The starting design was a 115-residue nanobody (VHH) directed at a YjzC family protein from Bacillaceae.

Target sequence: MRDNTVGGVMMDNNEYREYRTGQGVPVSGSYICQSGKRTKLRKDDTFPACPDSGNETLWKHDTLPS

Starting nanobody: QVQLVESGGALVQPGGSLRLSCAASGFISSNAWMRWYRQAPGKEREWVAGMSSRTRMTSYEDSVKGRFTISRDDARNTVYLQMNSLKPEDTAVYYCNVLDYGEYWGQGTQVTVSS

Modelled complex:
Amino acid sequence: MRDNTVGGVMMDNNEYREYRTGQGVPVSGSYICQSGKRTKLRKDDTFPACPDSGNETLWKHDTLPS
Amino acid sequence: QVQLVESGGALVQPGGSLRLSCAASGFISSNAWMRWYRQAPGKEREWVAGMSSRTRMTSYEDSVKGRFTISRDDARNTVYLQMNSLKPEDTAVYYCNVLDYGEYWGQGTQVTVSS
Repeated sequence: MRDNTVGGVMMDNNEYREYRTGQGVPVSGSYICQSGKRTKLRKDDTFPACPDSGNETLWKHDTLPS
Repeated sequence: QVQLVESGGALVQPGGSLRLSCAASGFISSNAWMRWYRQAPGKEREWVAGMSSRTRMTSYEDSVKGRFTISRDDARNTVYLQMNSLKPEDTAVYYCNVLDYGEYWGQGTQVTVSS
């Protein structure tokens, strides 16, 4: 039941948060959008529109193993 | 482990409609994105549509907006792509994709739009 912990012992419920274009970036890192494009973002940046289309999209931390 | 099986690909005339299905076996978490991709002959695979499991927010590649609709039947653990107003340029192998902690692909289903 408590397998929503990503990144270890964070203070809140480690949600695998998805973010929308325009939301603030909570932690610097690599993010992936729904179309599969990856972008490195810094804390306090704003999640951008889709790099390909310019439309609003969803983002989440890029957790895929390489 | 998630396995994905697409079905519903067919030969249709321009202007026709088709619904693709993607049956999933295994666990798909509430954090997963369900997506459709397609690959036309001689082209790279391209993203077509996506849906968030958590919020159900949908998104579409511009060329299919208004014609294609992604949807999900939770009881059947199945994702659909309803394709209307089909054009010859929609001809491709269509792939179901799930991005969760890992990434999973189906084997594809052929859609051919031709007079």

All structures and outcomes here were computed from models of the interface, not measured. Residues are numbered sequentially along each chain, not by an antibody scheme.

The binder's Trp33, in CDR1, lay against target Ile32, Cys33, Gln34, Leu58, Trp59 and Lys60. It also hydrogen-bonded to target Glu18, as did Ser52 and Thr55 of CDR2. Binder Arg35, Trp47 and Ser59 hydrogen-bonded to target Gln34, and framework Asp62 to target Asn55. In CDR3, Leu99 and Glu103 rested on target Leu64. Each variant was made from the best design so far, called the parent.

The W33H variant's predicted binding fell far below the parent's. The complex could no longer be modelled with confidence. Histidine can hydrogen-bond, but its smaller ring probably could not cover the target's strands while also reaching Glu18.

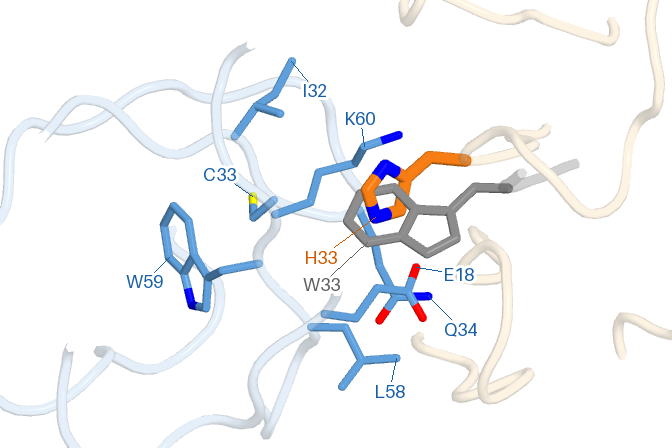
W33H is shown with the old side chain in gray, the new one in orange, and target residues, including Glu18, Gln34 and Trp59, in blue. Dashes in these pictures mark polar contacts in a single prediction; a bond that most other predictions lack is treated as absent in the text.

Relative to the parent, M51L with L99Q was predicted to disfavor complex formation. No reliable binding arrangement emerged. Met51 in CDR2 had only grazed target Gln34, whereas Leu99 had nestled against target Ile32, Lys60 and Leu64. A polar amide may suit that largely nonpolar patch poorly, though neither replacement was tested alone.

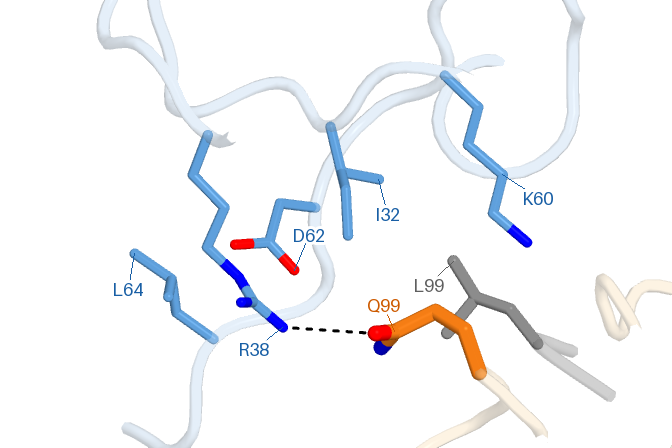
L99Q is shown near target Ile32, Lys60 and Leu64.

When introduced into the binder, S52N severely impaired modelled binding. The nanobody's placement became uncertain. Its serine hydroxyl had bonded to target Glu18, and a longer amide may not have fitted the same space.

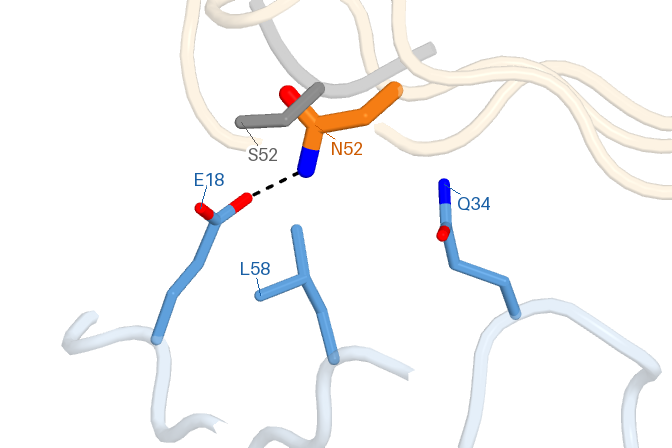
S52N is shown with target Glu18, Gln34 and Leu58.

The M34D, T55S variant was expected to bind more avidly than the parent, and took its place. In CDR1, Met34 had made no lasting target contact, but Asp34 formed a salt bridge with target Arg2. Binder Phe27 and Ile28 also gained contacts with the target's N-terminal segment, while Ser55 kept the bond to target Glu18. Engaging that segment plausibly helped, although the two replacements shared the credit.

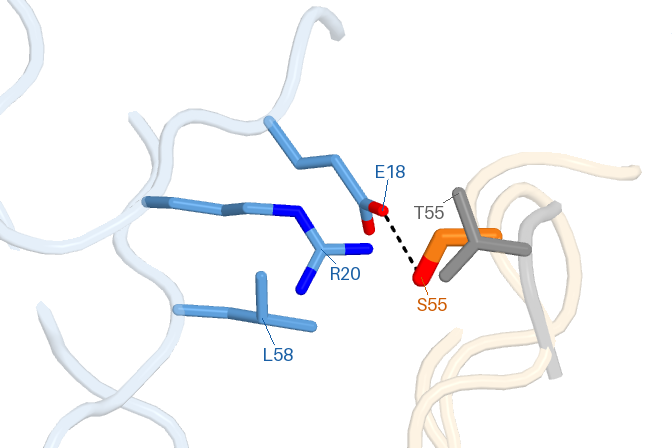
T55S is shown near target Glu18, Arg20 and Leu58, with the old binder overlaid on the new pose.

Computed binding of the F27Y, S30N, S55G variant greatly underperformed the parent's. Its model settled on no trustworthy orientation. Binder Phe27 had rested on target Thr5, Val6 and Gly7, and Ser30 had hydrogen-bonded to target Asp3 and Asn4. Those contacts may have suffered, and glycine removed a hydroxyl that had held target Glu18.

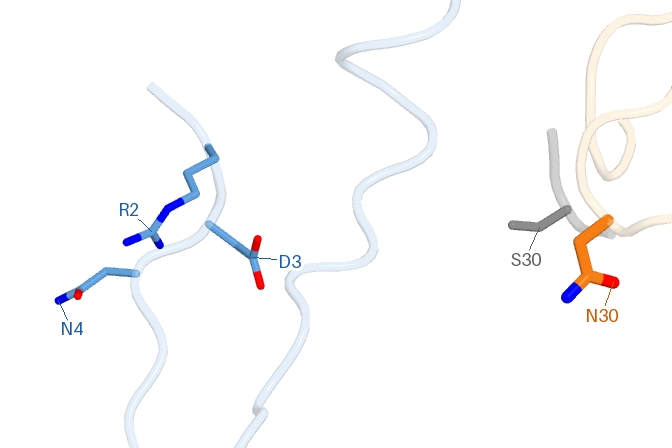
S30N is shown with target Arg2, Asp3 and Asn4.

Compared with the parent, S29Y, S53D and D100H together strongly disfavored the predicted complex. The binder could not be placed reliably. Its Ser29 and Asp100 had only brushed the target, while Ser53 had hydrogen-bonded to target Arg2. Aspartate might have paired with that arginine, so the contacts offered no clear explanation.

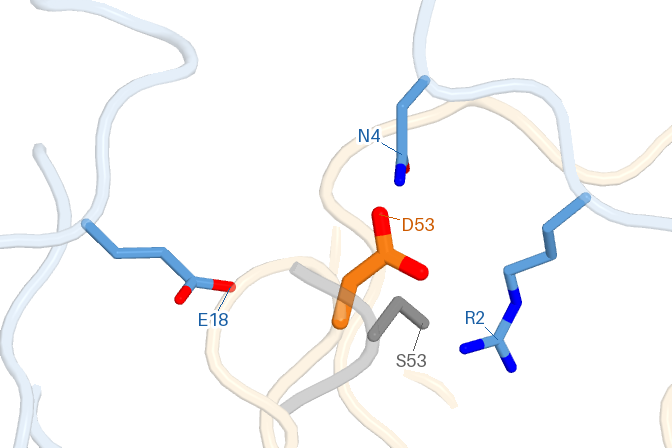
S53D is shown with target Arg2, Asn4 and Glu18.

Introducing L99F impaired predicted binding. Phenylalanine still touched target Ile32, Lys60 and Leu64, but its backbone no longer hydrogen-bonded to Lys60, and framework Trp47 lost its hold on target Gln34. The bulkier ring probably shifted the binder, suggesting that being hydrophobic was not enough here.

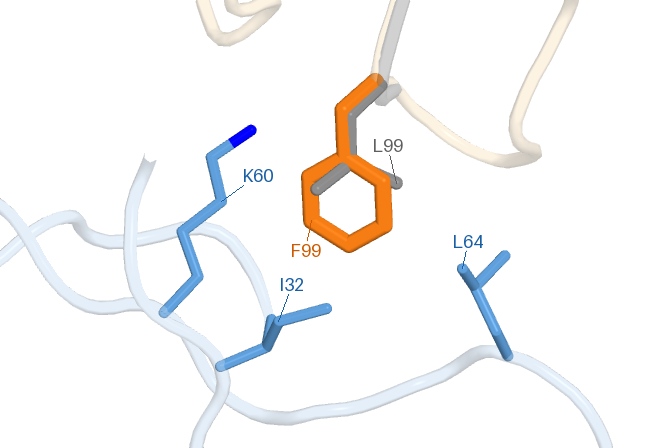
L99F is shown against target Ile32, Lys60 and Leu64.

The S30N, S53E variant was expected to bind less avidly than the parent. Both serines had hydrogen-bonded to the target's N-terminal segment, and neither successor kept a steady contact. Despite its complementary charge, Glu53 did not pair with target Arg2.

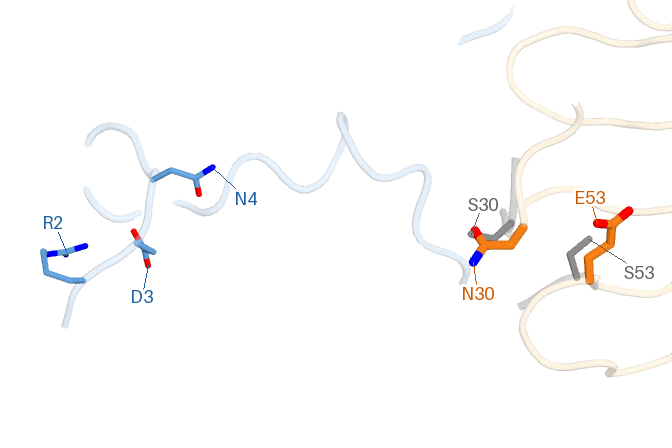
S30N and S53E are shown with target Arg2, Asp3 and Asn4.

The N31M variant outperformed the parent in predicted binding and was carried forward. This CDR1 position kept its contact with target Tyr16 and its backbone bond to target Lys60, and now also lay along target Arg17. The longer, flexible, nonpolar side chain apparently outweighed the loss of hydrogen bonds from binder Ser30 and Tyr37.

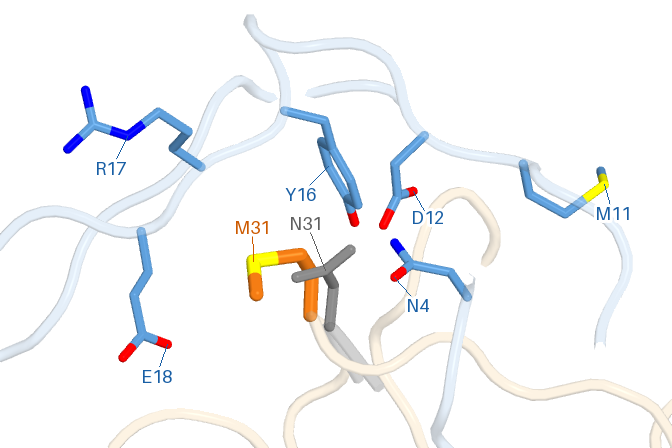
N31M is shown near target Tyr16, Arg17 and Glu18.

Relative to this parent, M31I, R54I and D100N were predicted to disfavor complex formation sharply. Ile31 touched target Val6 instead of Arg17, and Asn100 lacked the backbone bond that Asp100 had made to target Tyr16. Binder position 54 still only skimmed target Glu18, so the other changes seemed likelier causes.

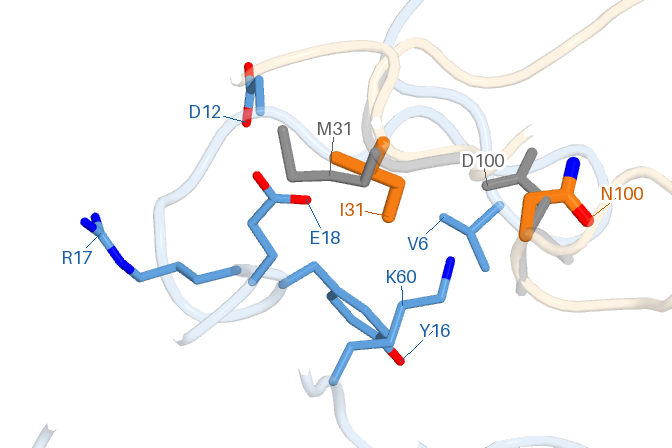
M31I and D100N are shown near target Val6, Tyr16, Arg17 and Lys60.

When introduced together, R54Y, R56G and M57F improved modelled binding, giving a new parent. In CDR2, Tyr54 now leaned on target Glu18. Where Met57 had reached only target Leu58, Phe57 also covered Arg20, Gln34, Glu56 and Thr57. Binder position 56 made no steady contact before or after. The aromatic rings probably buried more surface, though glycine may also have eased the loop's shape.

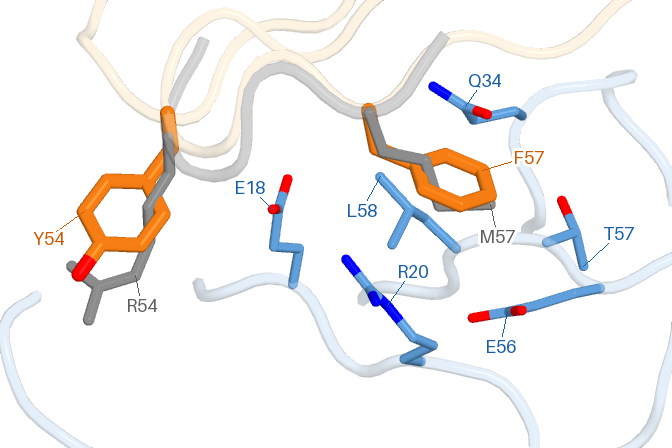
M57F and R54Y are shown near target Glu18, Arg20, Gln34 and Leu58.

The M31N, S55T variant was expected to bind less tightly than the parent. Asn31 gave up the contact with target Arg17, while Thr55 still bonded to target Glu18. This agreed with the earlier gain from methionine alone, without ruling out a cost from threonine.

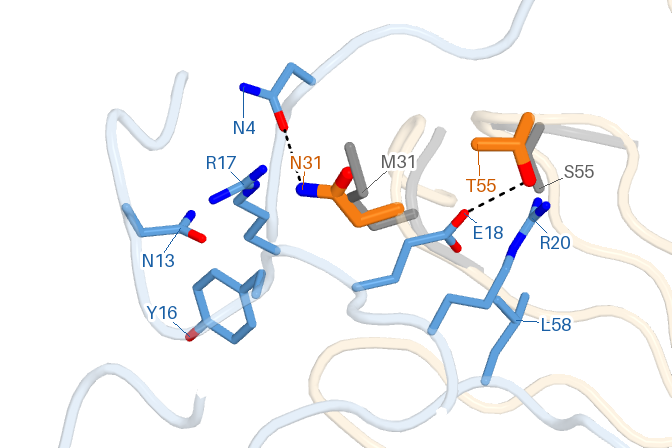
M31N and S55T are shown near target Tyr16, Arg17 and Glu18.

Predicted binding of the S30A, S53L, D100T variant trailed the parent's. Ala30 touched target Arg2 and Thr100 kept the backbone bond to target Tyr16, but leucine could not reproduce Ser53's hydrogen bond to Arg2. Binder Leu99 also stopped packing against target Lys60, and either loss may have mattered.

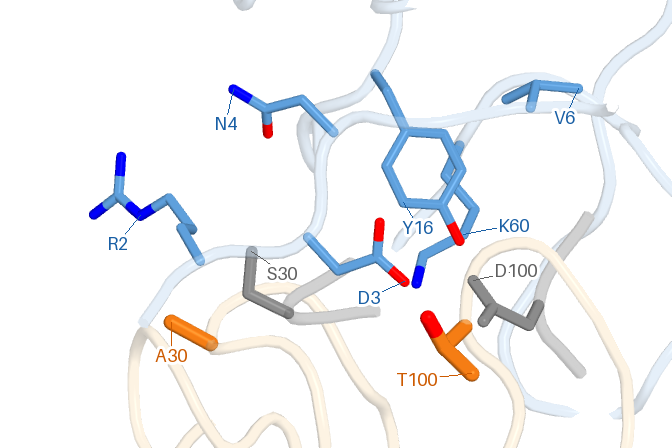
D100T and S30A are shown near target Arg2, Tyr16 and Lys60.

Against the parent, S55D heavily disfavored the modelled complex. A hydroxyl that had bonded to target Glu18 became a negative charge beside that same acid. Asp55 did form a salt bridge with target Arg20, but the repulsion and the lost bond apparently cost much more.

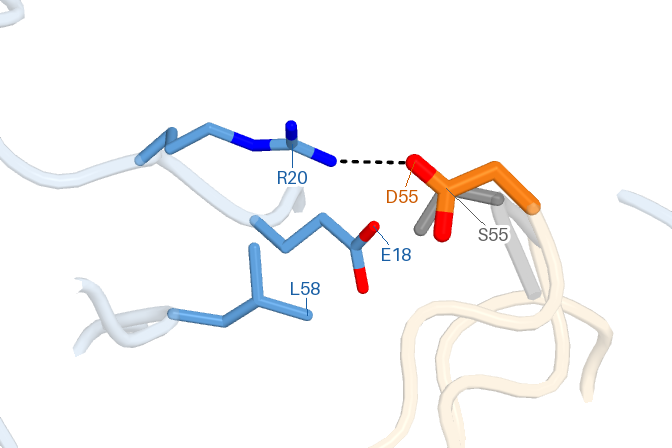
S55D is shown with target Glu18, Arg20 and Leu58.

Introducing M31W, R35E and S59T greatly impaired predicted binding. No dependable pose remained. Tryptophan may have been too bulky beside target Tyr16 and Arg17, and glutamate could not donate Arg35's hydrogen bond to the backbone of target Gln34. Binder Ser59 had also bonded to Gln34, so the cause stayed unresolved.

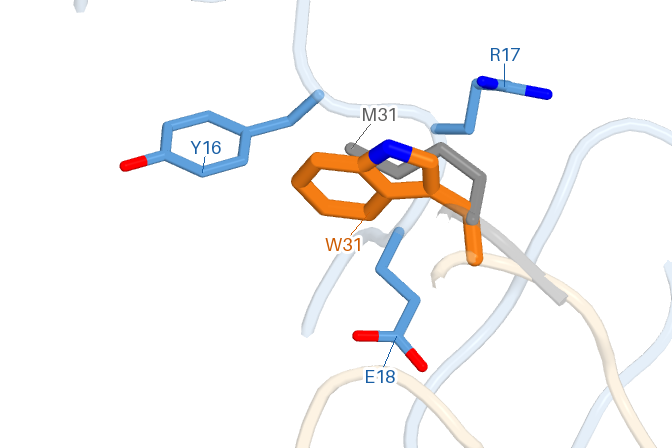
M31W is shown with target Tyr16, Arg17 and Glu18.

The D34M, S55T variant was expected to bind far less avidly than the parent. The salt bridge to target Arg2 disappeared, and binder Tyr54 no longer rested on target Glu18, though Thr55 kept its hydrogen bond. S55T had earlier accompanied a smaller decline, which pointed to Asp34 as important without proving it.

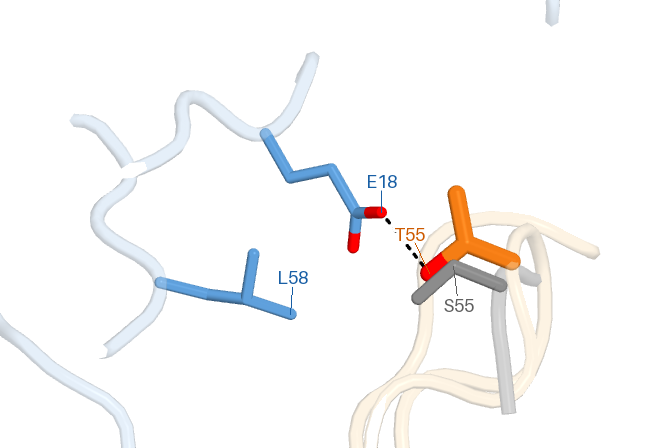
S55T is shown with target Glu18 and Leu58.

Computed binding of the I28N, S29A, W33H variant fell far short of the parent's. Its position on the target was unresolved. Binder Ile28 had lain against target Arg2 and Ser29 had made only glancing contacts, but W33H had caused a similar collapse alone and was probably sufficient.

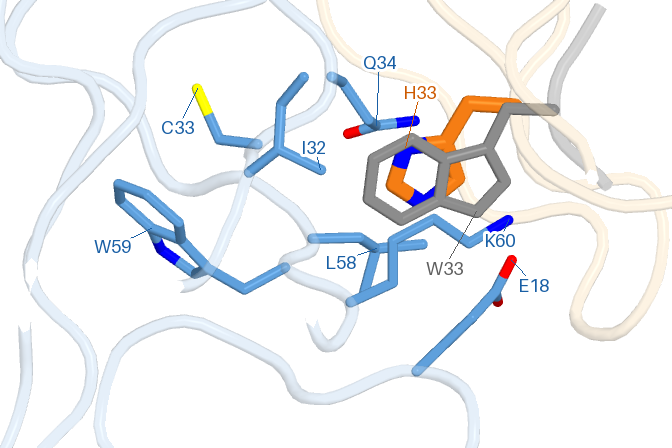
W33H is shown near target Glu18, Gln34, Leu58 and Trp59.

Relative to the parent, I28T, S30Q and S59G were predicted to favor complex formation, and all were kept. Neither Thr28 nor Gln30 held the target steadily, and Gly59 gave up serine's bond to target Gln34. However, the backbone of binder Gly50 now bonded to Gln34, and framework Tyr37 to the backbone of target Ser35. Removing the serine side chain may have let that target loop settle closer, but no replacement was isolated.

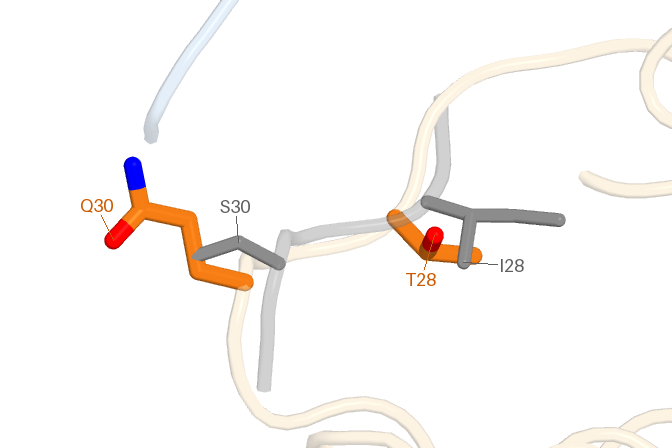
I28T and S30Q are shown with the old binder overlaid on the new pose and no target residue near enough to draw.

That variant was the best overall, with a confidently modelled interface and far better predicted binding than the start. It carried I28T, S30Q, N31M, M34D, R54Y, T55S, R56G, M57F and S59G.

Final nanobody: QVQLVESGGALVQPGGSLRLSCAASGFTSQMAWDRWYRQAPGKEREWVAGMSSYSGFTGYEDSVKGRFTISRDDARNTVYLQMNSLKPEDTAVYYCNVLDYGEYWGQGTQVTVSS

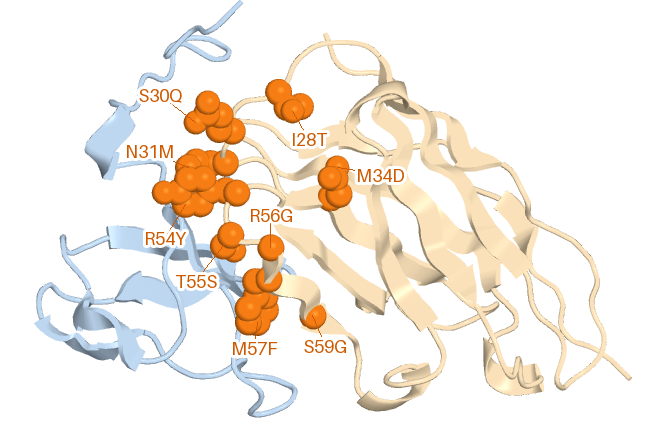
The final complex is shown with the target in pale blue, the binder in pale orange, and side chains that differ from the start as orange spheres.

The predictions favored a binder with Trp33 spread across the target's strands and Leu99 fitted against target Ile32, Lys60 and Leu64. Target Glu18 was best met by small, neutral hydroxyls at binder positions 52 and 55, and target Tyr16 and Arg17 by a flexible methionine at 31. Binder Arg35, Tyr37, Trp47 and Gly50 held the target's Gln34 and Ser35 loop, while the backbones of Asp100 and Tyr101 bonded to target Tyr16. Aspartate at binder position 34, aromatic rings at 54 and 57, and glycine at 59 were favored too, though only tested in combinations, and the Asp34 salt bridge was not among the final contacts.

The clearest things to avoid in the binder, by these predictions, were shrinking Trp33 to histidine, enlarging Ser52 to asparagine or Leu99 to phenylalanine, and placing a negative charge at position 55, beside the target's Glu18.